A binder to this site on a Tubby C 2 family protein from Carnobacterium faces a mixed chemical problem. Tyrosine and leucine side chains on the target's strands lie beside loops bearing charged groups and exposed backbone, so nonpolar surface must be covered without stranding polar atoms. The binder is a nanobody, and each chain is numbered sequentially rather than by an antibody scheme.

Target sequence, possibly a single domain: MIHIYMKEQYVARKERIIIKDEAGKDIYLITGKWGNVGDGLYLYKIDGTLVAEVKQTKLSLMPKFDIYLSGKKVCSVSKYPGIHNPYFRVSRIHWIISGDFANHHYKILHLTKTVMTMDKVYLASGDFYALSIKREQDLPLCVCLAVILDHWVIPRAPAKDGPLNLPAY

Starting nanobody: QVQLVESGGGLVQAGGSLRLSCAASGSTISNYNMGWYRQAPGKQRDFLAVIWYDGFTYYADSVKGRFTISRDNAKNTAYLQMNSLKVEDTAVYYCAAHYKSSANKRYWGQGTQVTVSS

Co-folded model of the target and the binder:
């Protein structure tokens, strides 16, 4: 079980996002932009090597995203209606994402096995998304999905931003 | 594909400074993340610093505050300014380039020797 953290403030603003391990060591950086077809996010190791790319392929009330690992498309994320809450399917790898998105608690499942759990944690230094990921090989994809879900799925009130809080990394 | 040639290495006394250059050819570096690494004999290659295509920089703790990475896209060149050099900084220094949107290509220079004497 791997635990990683990203500051909610930076994820919500789509700024440069530093991903930290349990020891507080920086391990990944996410940068890029959204809003147009062909726009995307890049996930890098902290040494600048590209690990993953997220491309927005549809601009609509139901945006779609393709995820690339090692230059190859590995999946797409799609929303489906549920009884009370939507759920999401990650194509090709057959992951399903469900949970209480309004309260920042969700899981990624493959069949009956948990791939990842996301929880919001409240610290003196700020609010963080805590990702608990079962397998290290799933880490890049889980990070990409968490950022997509925060932007696309989790509702937010229009922000009244305080001073801009850029990453200090 | 891009080709990288490092220069500016040499012998320097402890406490001194050197500036390394990494001249690129074959492609512009404007869409590359540029990095510096070093390797002492019998050791693994250590990460030192990276400058992203958009100018963001990150440093390994061992060199933070002493080394500064920069880039000049007009000259197609990246730099490593090394100050307050120590004997333990003695190594072959390598430049690397990683295209911003392609996961699998890292290009390396041939390296330049830096020797720090006490």
């Amino acid at each position: 079980m791997i635990h990683i953290y990203m500051k909610e403030q930076y994820v919500a603003r789509k700024e440069r996002i530093i991903i930290k391990d349990e020891a507080g060591k920086d391990i990944y950086l996410i940068t890029g932009k959204w809003g147009n077809v062909g726009d995307g996010l890049y996930l890098y190791k902290i040494d600048g090597t590209l690990v993953a790319e997220v491309k927005q392929t549809k601009l609509s009330l139901m945006p779609k995203f393709d995820i690339y690992l090692s230059g190859k498309k590995v999946c797409s994320v799609s929303k489906y209606p549920g009884i009370h809450n939507p759920y999401f399917r990650v194509s090709r790898i057959h992951w399903i994402i469900s949970g209480d998105f309004a309260n920042h608690h969700y899981k990624i499942l493959h069949l009956t096995k948990t791939v990842m759990t996301m929880d919001k944690v409240y610290l003196a230094s700020g609010d963080f998304y805590a990702l608990s990921i079962k397998r290290e090989q799933d880490l890049p994809l889980c990070v990409c999905l968490a950022v997509i879900l925060d932007h696309w799925v989790i509702p937010r009130a229009p922000a009244k931003d305080g001073p801009l809080n850029l990453p200090a990394y | 594909q891009v080709q990288l040639v490092e220069s500016g290495g040499g012998l320097v006394q402890a406490g001194g400074s050197l500036r390394l250059s990494c001249a690129a050819s074959g492609s512009t570096i404007s869409n590359y993340n540029m990095g510096w690494y070093r390797q002492a004999p019998g050791k693994q290659r250590d990460f030192l610093a990276v400058i992203w295509y958009d100018g963001f920089t990150y440093y390994a703790d061992s060199v933070k505050g002493r080394f500064t990475i920069s880039r000049d896209n007009a000259k197609n060149t990246a730099y490593l300014q090394m100050n307050s050099l120590k004997v333990e900084d003695t190594a072959v220094y390598y430049c690397a380039a990683h295209y911003k949107s392609s996961a699998n290509k890292r290009y390396w220079g041939q390296g330049t020797q830096v020797t720090v004497s006490s």

All structures and effects described here are computational predictions, untested by experiment. Each variant carries one nanobody mutation and is compared with the parent sequence, the best design up to that point.

## Variant 1: position 58

Mutating tyrosine 58 to methionine in CDR2 is predicted to be unfavorable for binding. The tyrosine lies against the target's Asp26 and Ile46 and hydrogen-bonds to Asp26. Methionine keeps the contacts but not the bond, which probably explains the decline, even though the binder's Phe47 now reaches Ile46.

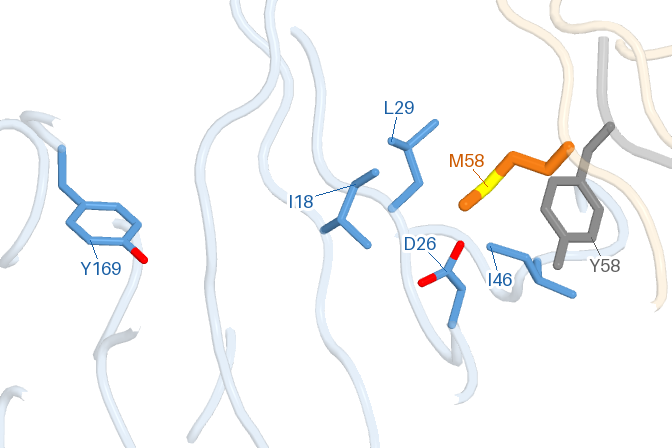
Tyrosine 58 to methionine near Asp26 and Ile46, with the old side chain gray, the new one orange and target residues blue. Only one of the repeated predictions is pictured each time, with dashes for its possible hydrogen bonds; the discussion ignores those that don't recur across predictions.

## Variant 2: position 58

Predicted engagement of the target wanes sharply with tyrosine 58 to glutamate, and no reliable binding mode emerges. Glutamate would remove the ring and bring a negative charge toward the target's Asp26, plausibly replacing a hydrogen bond with repulsion.

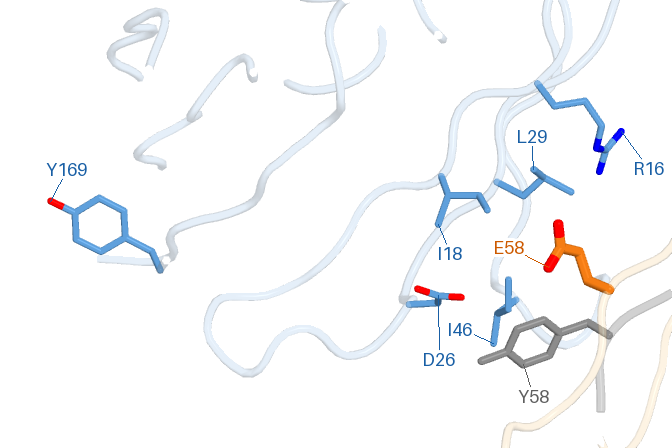
Tyrosine 58 to glutamate, with the target's Asp26, Leu29 and Ile46.

## Variant 3: position 33

With asparagine 33 to threonine in CDR1, the binder is expected to bind far less avidly, and its placement becomes uncertain. Asparagine hydrogen-bonds to the backbone of the target's Gly48, which the shorter, branched threonine may not reach.

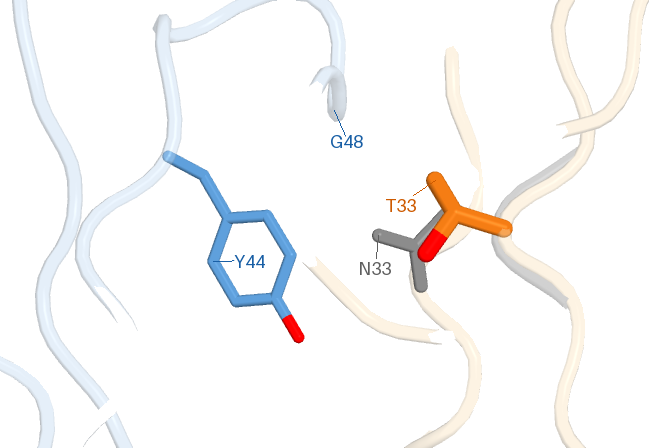
Asparagine 33 to threonine, laid onto the earlier design's pose, with the target's Tyr44 and Gly48.

## Variant 4: position 53

Tyrosine 53 to tryptophan in CDR2 is essentially neutral for predicted binding. Tyrosine only grazes the target's Thr31 and Tyr44, and tryptophan grazes Tyr44 alone, so the larger ring appears to find little to cover. The parent sequence stands.

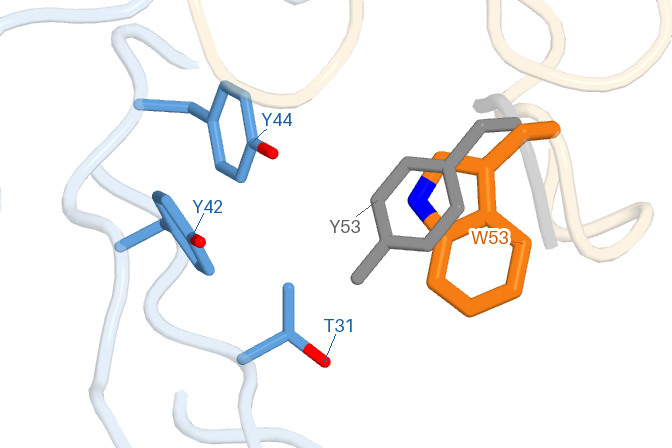
Tyrosine 53 to tryptophan, with the target's Thr31, Tyr42 and Tyr44.

## Variant 5: position 100

Modelled engagement falls steeply with lysine 100 to aspartate in CDR3, leaving no dependable complex. Lysine hydrogen-bonds to the target's Tyr44 through its own backbone, which aspartate could also do, so that contact does not explain the loss. A short, charged side chain may be poorly suited to the aromatic surroundings.

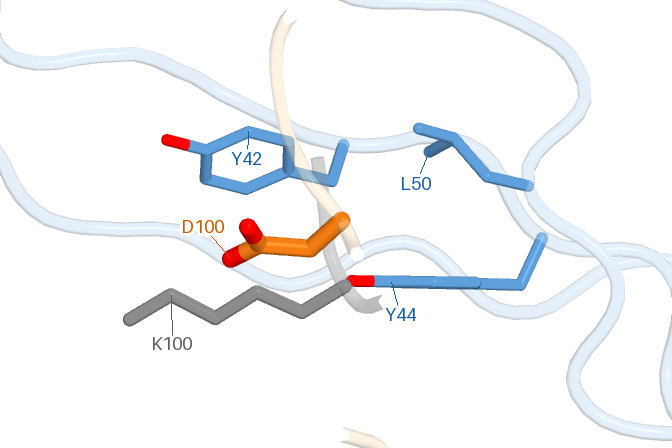
Lysine 100 to aspartate, with the target's Tyr42, Tyr44 and Leu50.

## Variant 6: position 98

With histidine 98 to glutamine in CDR3, the binder is predicted to bind much less avidly and cannot be placed with confidence. The histidine ring rests against the target's Thr49, and in this parent sequence a flexible amide seems an inadequate substitute.

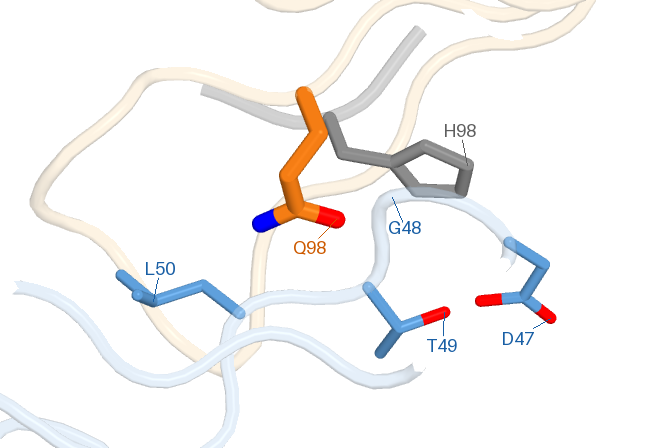
Histidine 98 to glutamine, with the target's Asp47 through Leu50.

## Variant 7: position 100

Lysine 100 to tyrosine has a favorable predicted effect on binding. The backbone hydrogen bond to the target's Tyr44 survives, and the new ring settles against the target's Tyr42. This aromatic contact apparently outweighs the loss of a salt bridge between the binder's Arg106 and the target's Asp47. The variant becomes the parent sequence.

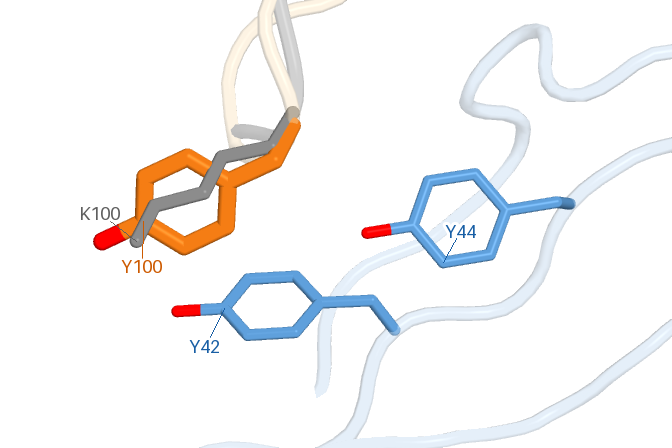
Lysine 100 to tyrosine, with the target's Tyr42 and Tyr44.

## Variant 8: position 98

Computed engagement weakens greatly with histidine 98 to threonine. Histidine now covers the target's Gly48 and Thr49, whereas threonine merely brushes Gly48 and Leu50, probably because it is too short. Gains elsewhere do not compensate: the binder's Ala103 meets Leu50, and its Arg106 recovers the Asp47 salt bridge and hydrogen-bonds to Thr49.

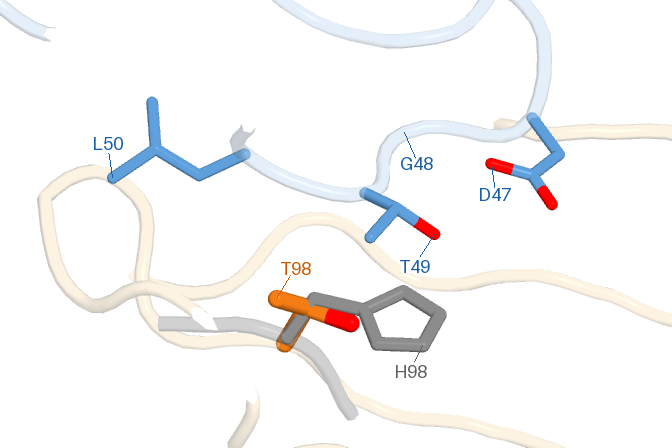
Histidine 98 to threonine, with the target's Gly48, Thr49 and Leu50.

## Variant 9: position 33

With asparagine 33 to tyrosine, the binder is expected to bind far more weakly, and no credible arrangement is found. Since both a shorter and a bulkier residue fare badly, the hydrogen bond to the target's Gly48 backbone may depend on asparagine's particular length and shape.

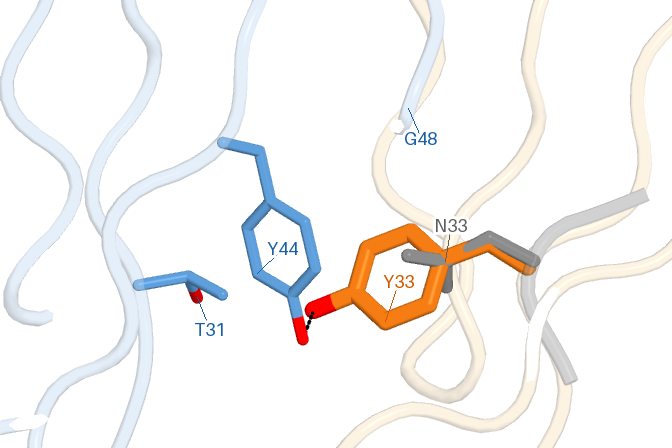
Asparagine 33 to tyrosine, with the target's Thr31, Tyr44 and Gly48.

## Variant 10: position 52

Tryptophan 52 to serine in CDR2 is strongly unfavorable for predicted binding, and the complex is left undefined. The indole spans the target's Leu29, Tyr44 and Gly48. Serine presumably leaves most of that surface uncovered.

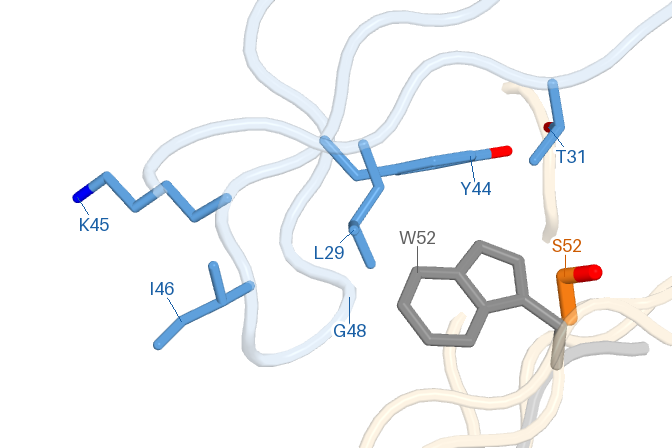
Tryptophan 52 to serine, with the target's Leu29, Tyr44 and Gly48.

## Variant 11: position 102

Predicted engagement persists almost unchanged with serine 102 to asparagine in CDR3. Both residues make only glancing contact with the target's Leu50, suggesting a peripheral position. The mutation is not retained.

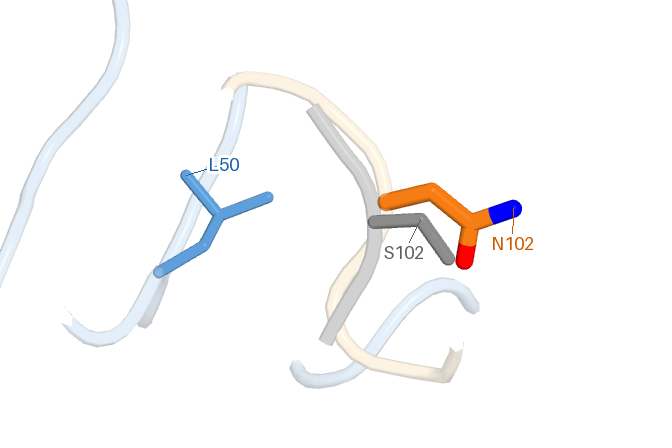
Serine 102 to asparagine, with the target's Leu50.

## Variant 12: position 56

With phenylalanine 56 to glutamate in CDR2, the binder is modelled as binding far less avidly, without a trustworthy orientation. The ring lies against the target's Arg16 and Leu29. Glutamate could in principle pair with the arginine, but the binder's Asp54 already does, and a carboxylate is poor cover for leucine.

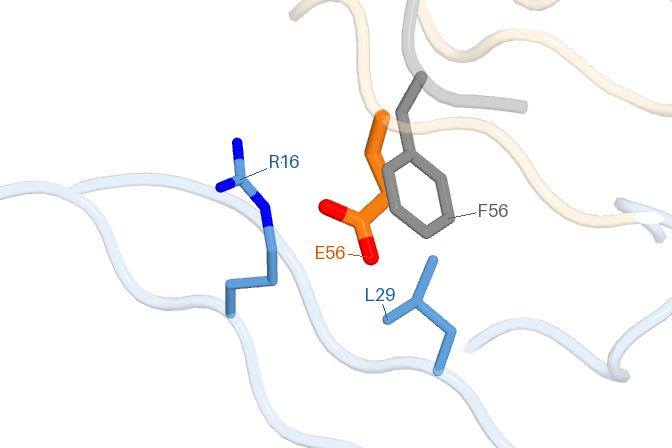
Phenylalanine 56 to glutamate, with the target's Arg16 and Leu29.

## Variant 13: position 50

Valine 50 to arginine in CDR2 is predicted to be highly unfavorable for binding. Valine sits against the target's Asp47. Arginine forms no salt bridge there, instead touching Gly48 and hydrogen-bonding to the backbone of Ile46 and Asp47.

The binder shifts: its Asn33 trades the bond to the target's Gly48 for one to Tyr44, its Trp52 leaves Gly48 and gains Thr31, and its Ala103 meets Leu50. Its framework Tyr37 also loses a hydrogen bond to Asp47. The long side chain seems to make room at the expense of established interactions.

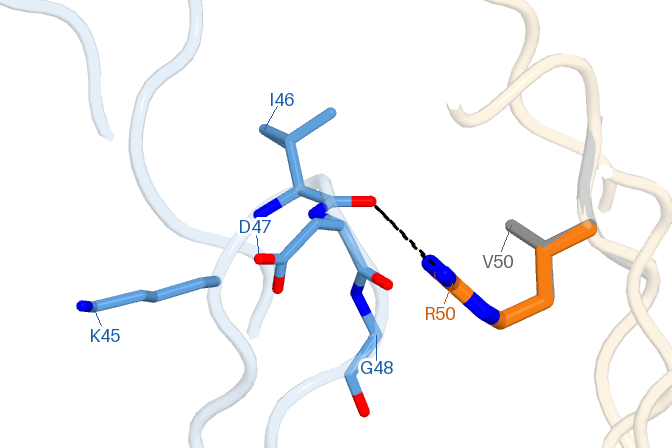
Valine 50 to arginine, with the old binder laid onto the new pose and the target's Lys45 through Gly48.

## Variant 14: position 52

Modelled engagement intensifies with tryptophan 52 to tyrosine. The phenol keeps the contacts with the target's Leu29, Tyr44 and Gly48 and adds hydrogen bonds to the backbone of Lys45, Ile46 and Gly48. The binder's Asp54 also gains a bond to the target's Thr31. Serine has a hydroxyl too, so the advantage likely lies in a ring that both covers the surface and carries the hydroxyl to the loop. This variant becomes the parent sequence.

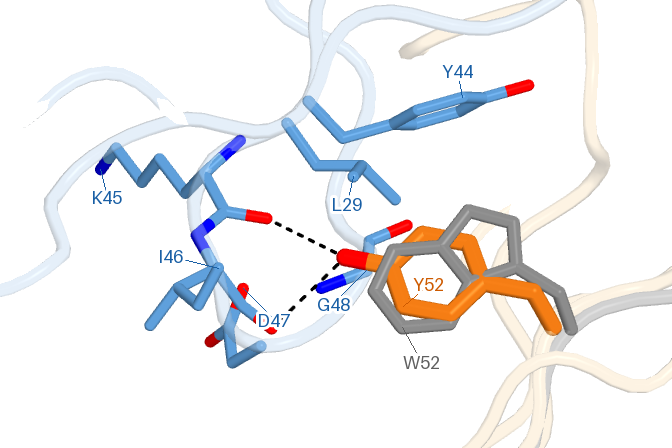
Tryptophan 52 to tyrosine, with the target's Leu29 and Tyr44 through Gly48.

## Variant 15: position 98

With histidine 98 to glutamine, the binder is now predicted to bind about as well as its parent. Contact moves from the target's Gly48 and Thr49 to Thr49 and Leu50, while the binder's Asn33 no longer rests against Gly48 and its Asp54 loses the Thr31 bond. This mutation was very costly in the starting sequence. Tyr52 and Tyr100 may together stabilize the interface enough to tolerate it, though their roles cannot be separated. Histidine is kept.

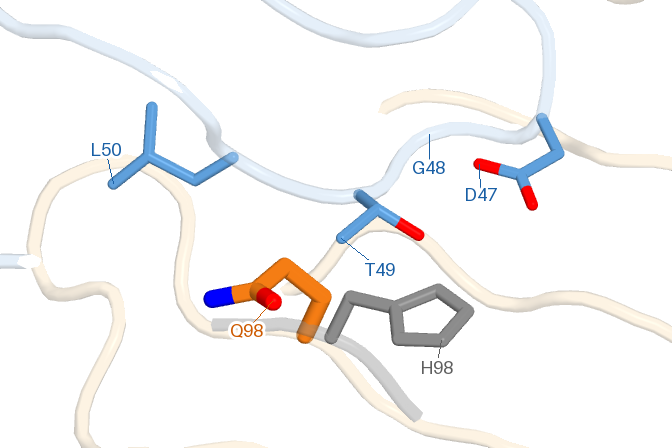
Histidine 98 to glutamine, with the target's Gly48, Thr49 and Leu50.

## Variant 16: position 56

Phenylalanine 56 to tryptophan is roughly neutral for computed binding. The indole retains the target's Arg16 and Leu29 and extends to Ile18, but the binder's Asp54 loses its bond to Thr31. These changes may offset each other, and the parent sequence stands.

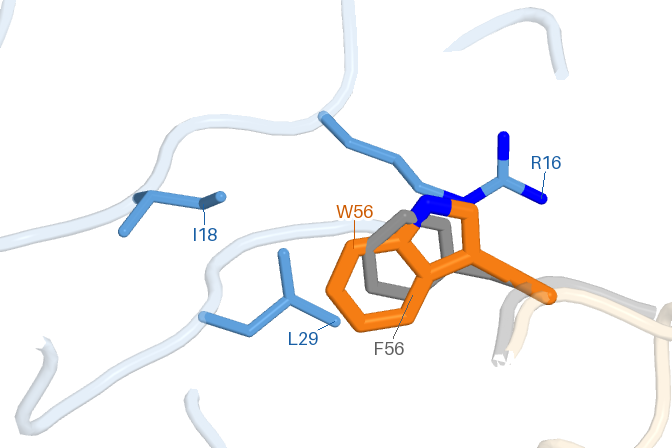
Phenylalanine 56 to tryptophan, with the target's Arg16, Ile18 and Leu29.

## The resulting design

The best design combines lysine 100 to tyrosine with tryptophan 52 to tyrosine. It is predicted to bind far better than the starting nanobody, through a confidently modelled interface.

Final sequence: QVQLVESGGGLVQAGGSLRLSCAASGSTISNYNMGWYRQAPGKQRDFLAVIYYDGFTYYADSVKGRFTISRDNAKNTAYLQMNSLKVEDTAVYYCAAHYYSSANKRYWGQGTQVTVSS

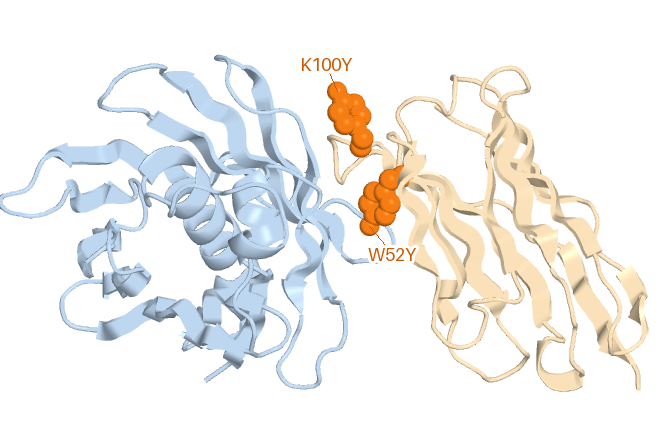
The final complex, with the target pale blue, the binder pale orange and side chains that differ from the start as orange spheres.

The predictions favor a binder that grips the target's loop around Asp47 and Gly48 while laying aromatic rings on the neighboring strands. At binder position 52 they favor tyrosine, which covers Leu29 and Tyr44 and bonds to the loop backbone. Tyrosine also suits position 100, against the target's Tyr42, and position 58, where it bonds to Asp26. Position 56 takes phenylalanine or tryptophan over the target's Arg16 and Leu29.

Along the loop, the favored binder residues are asparagine at 33, compact valine at 50 and histidine at 98, with glutamine tolerated there only in the improved sequence. The binder's Tyr37 and Asp54, never mutated, supply polar links to the target's Asp47 and Arg16, while positions 53 and 102 accept the similar residues tried. The predictions argue against acidic residues at 56, 58 and 100, small ones at 52 and 98, threonine or tyrosine at 33, and arginine at 50, however inviting the nearby aspartate appears.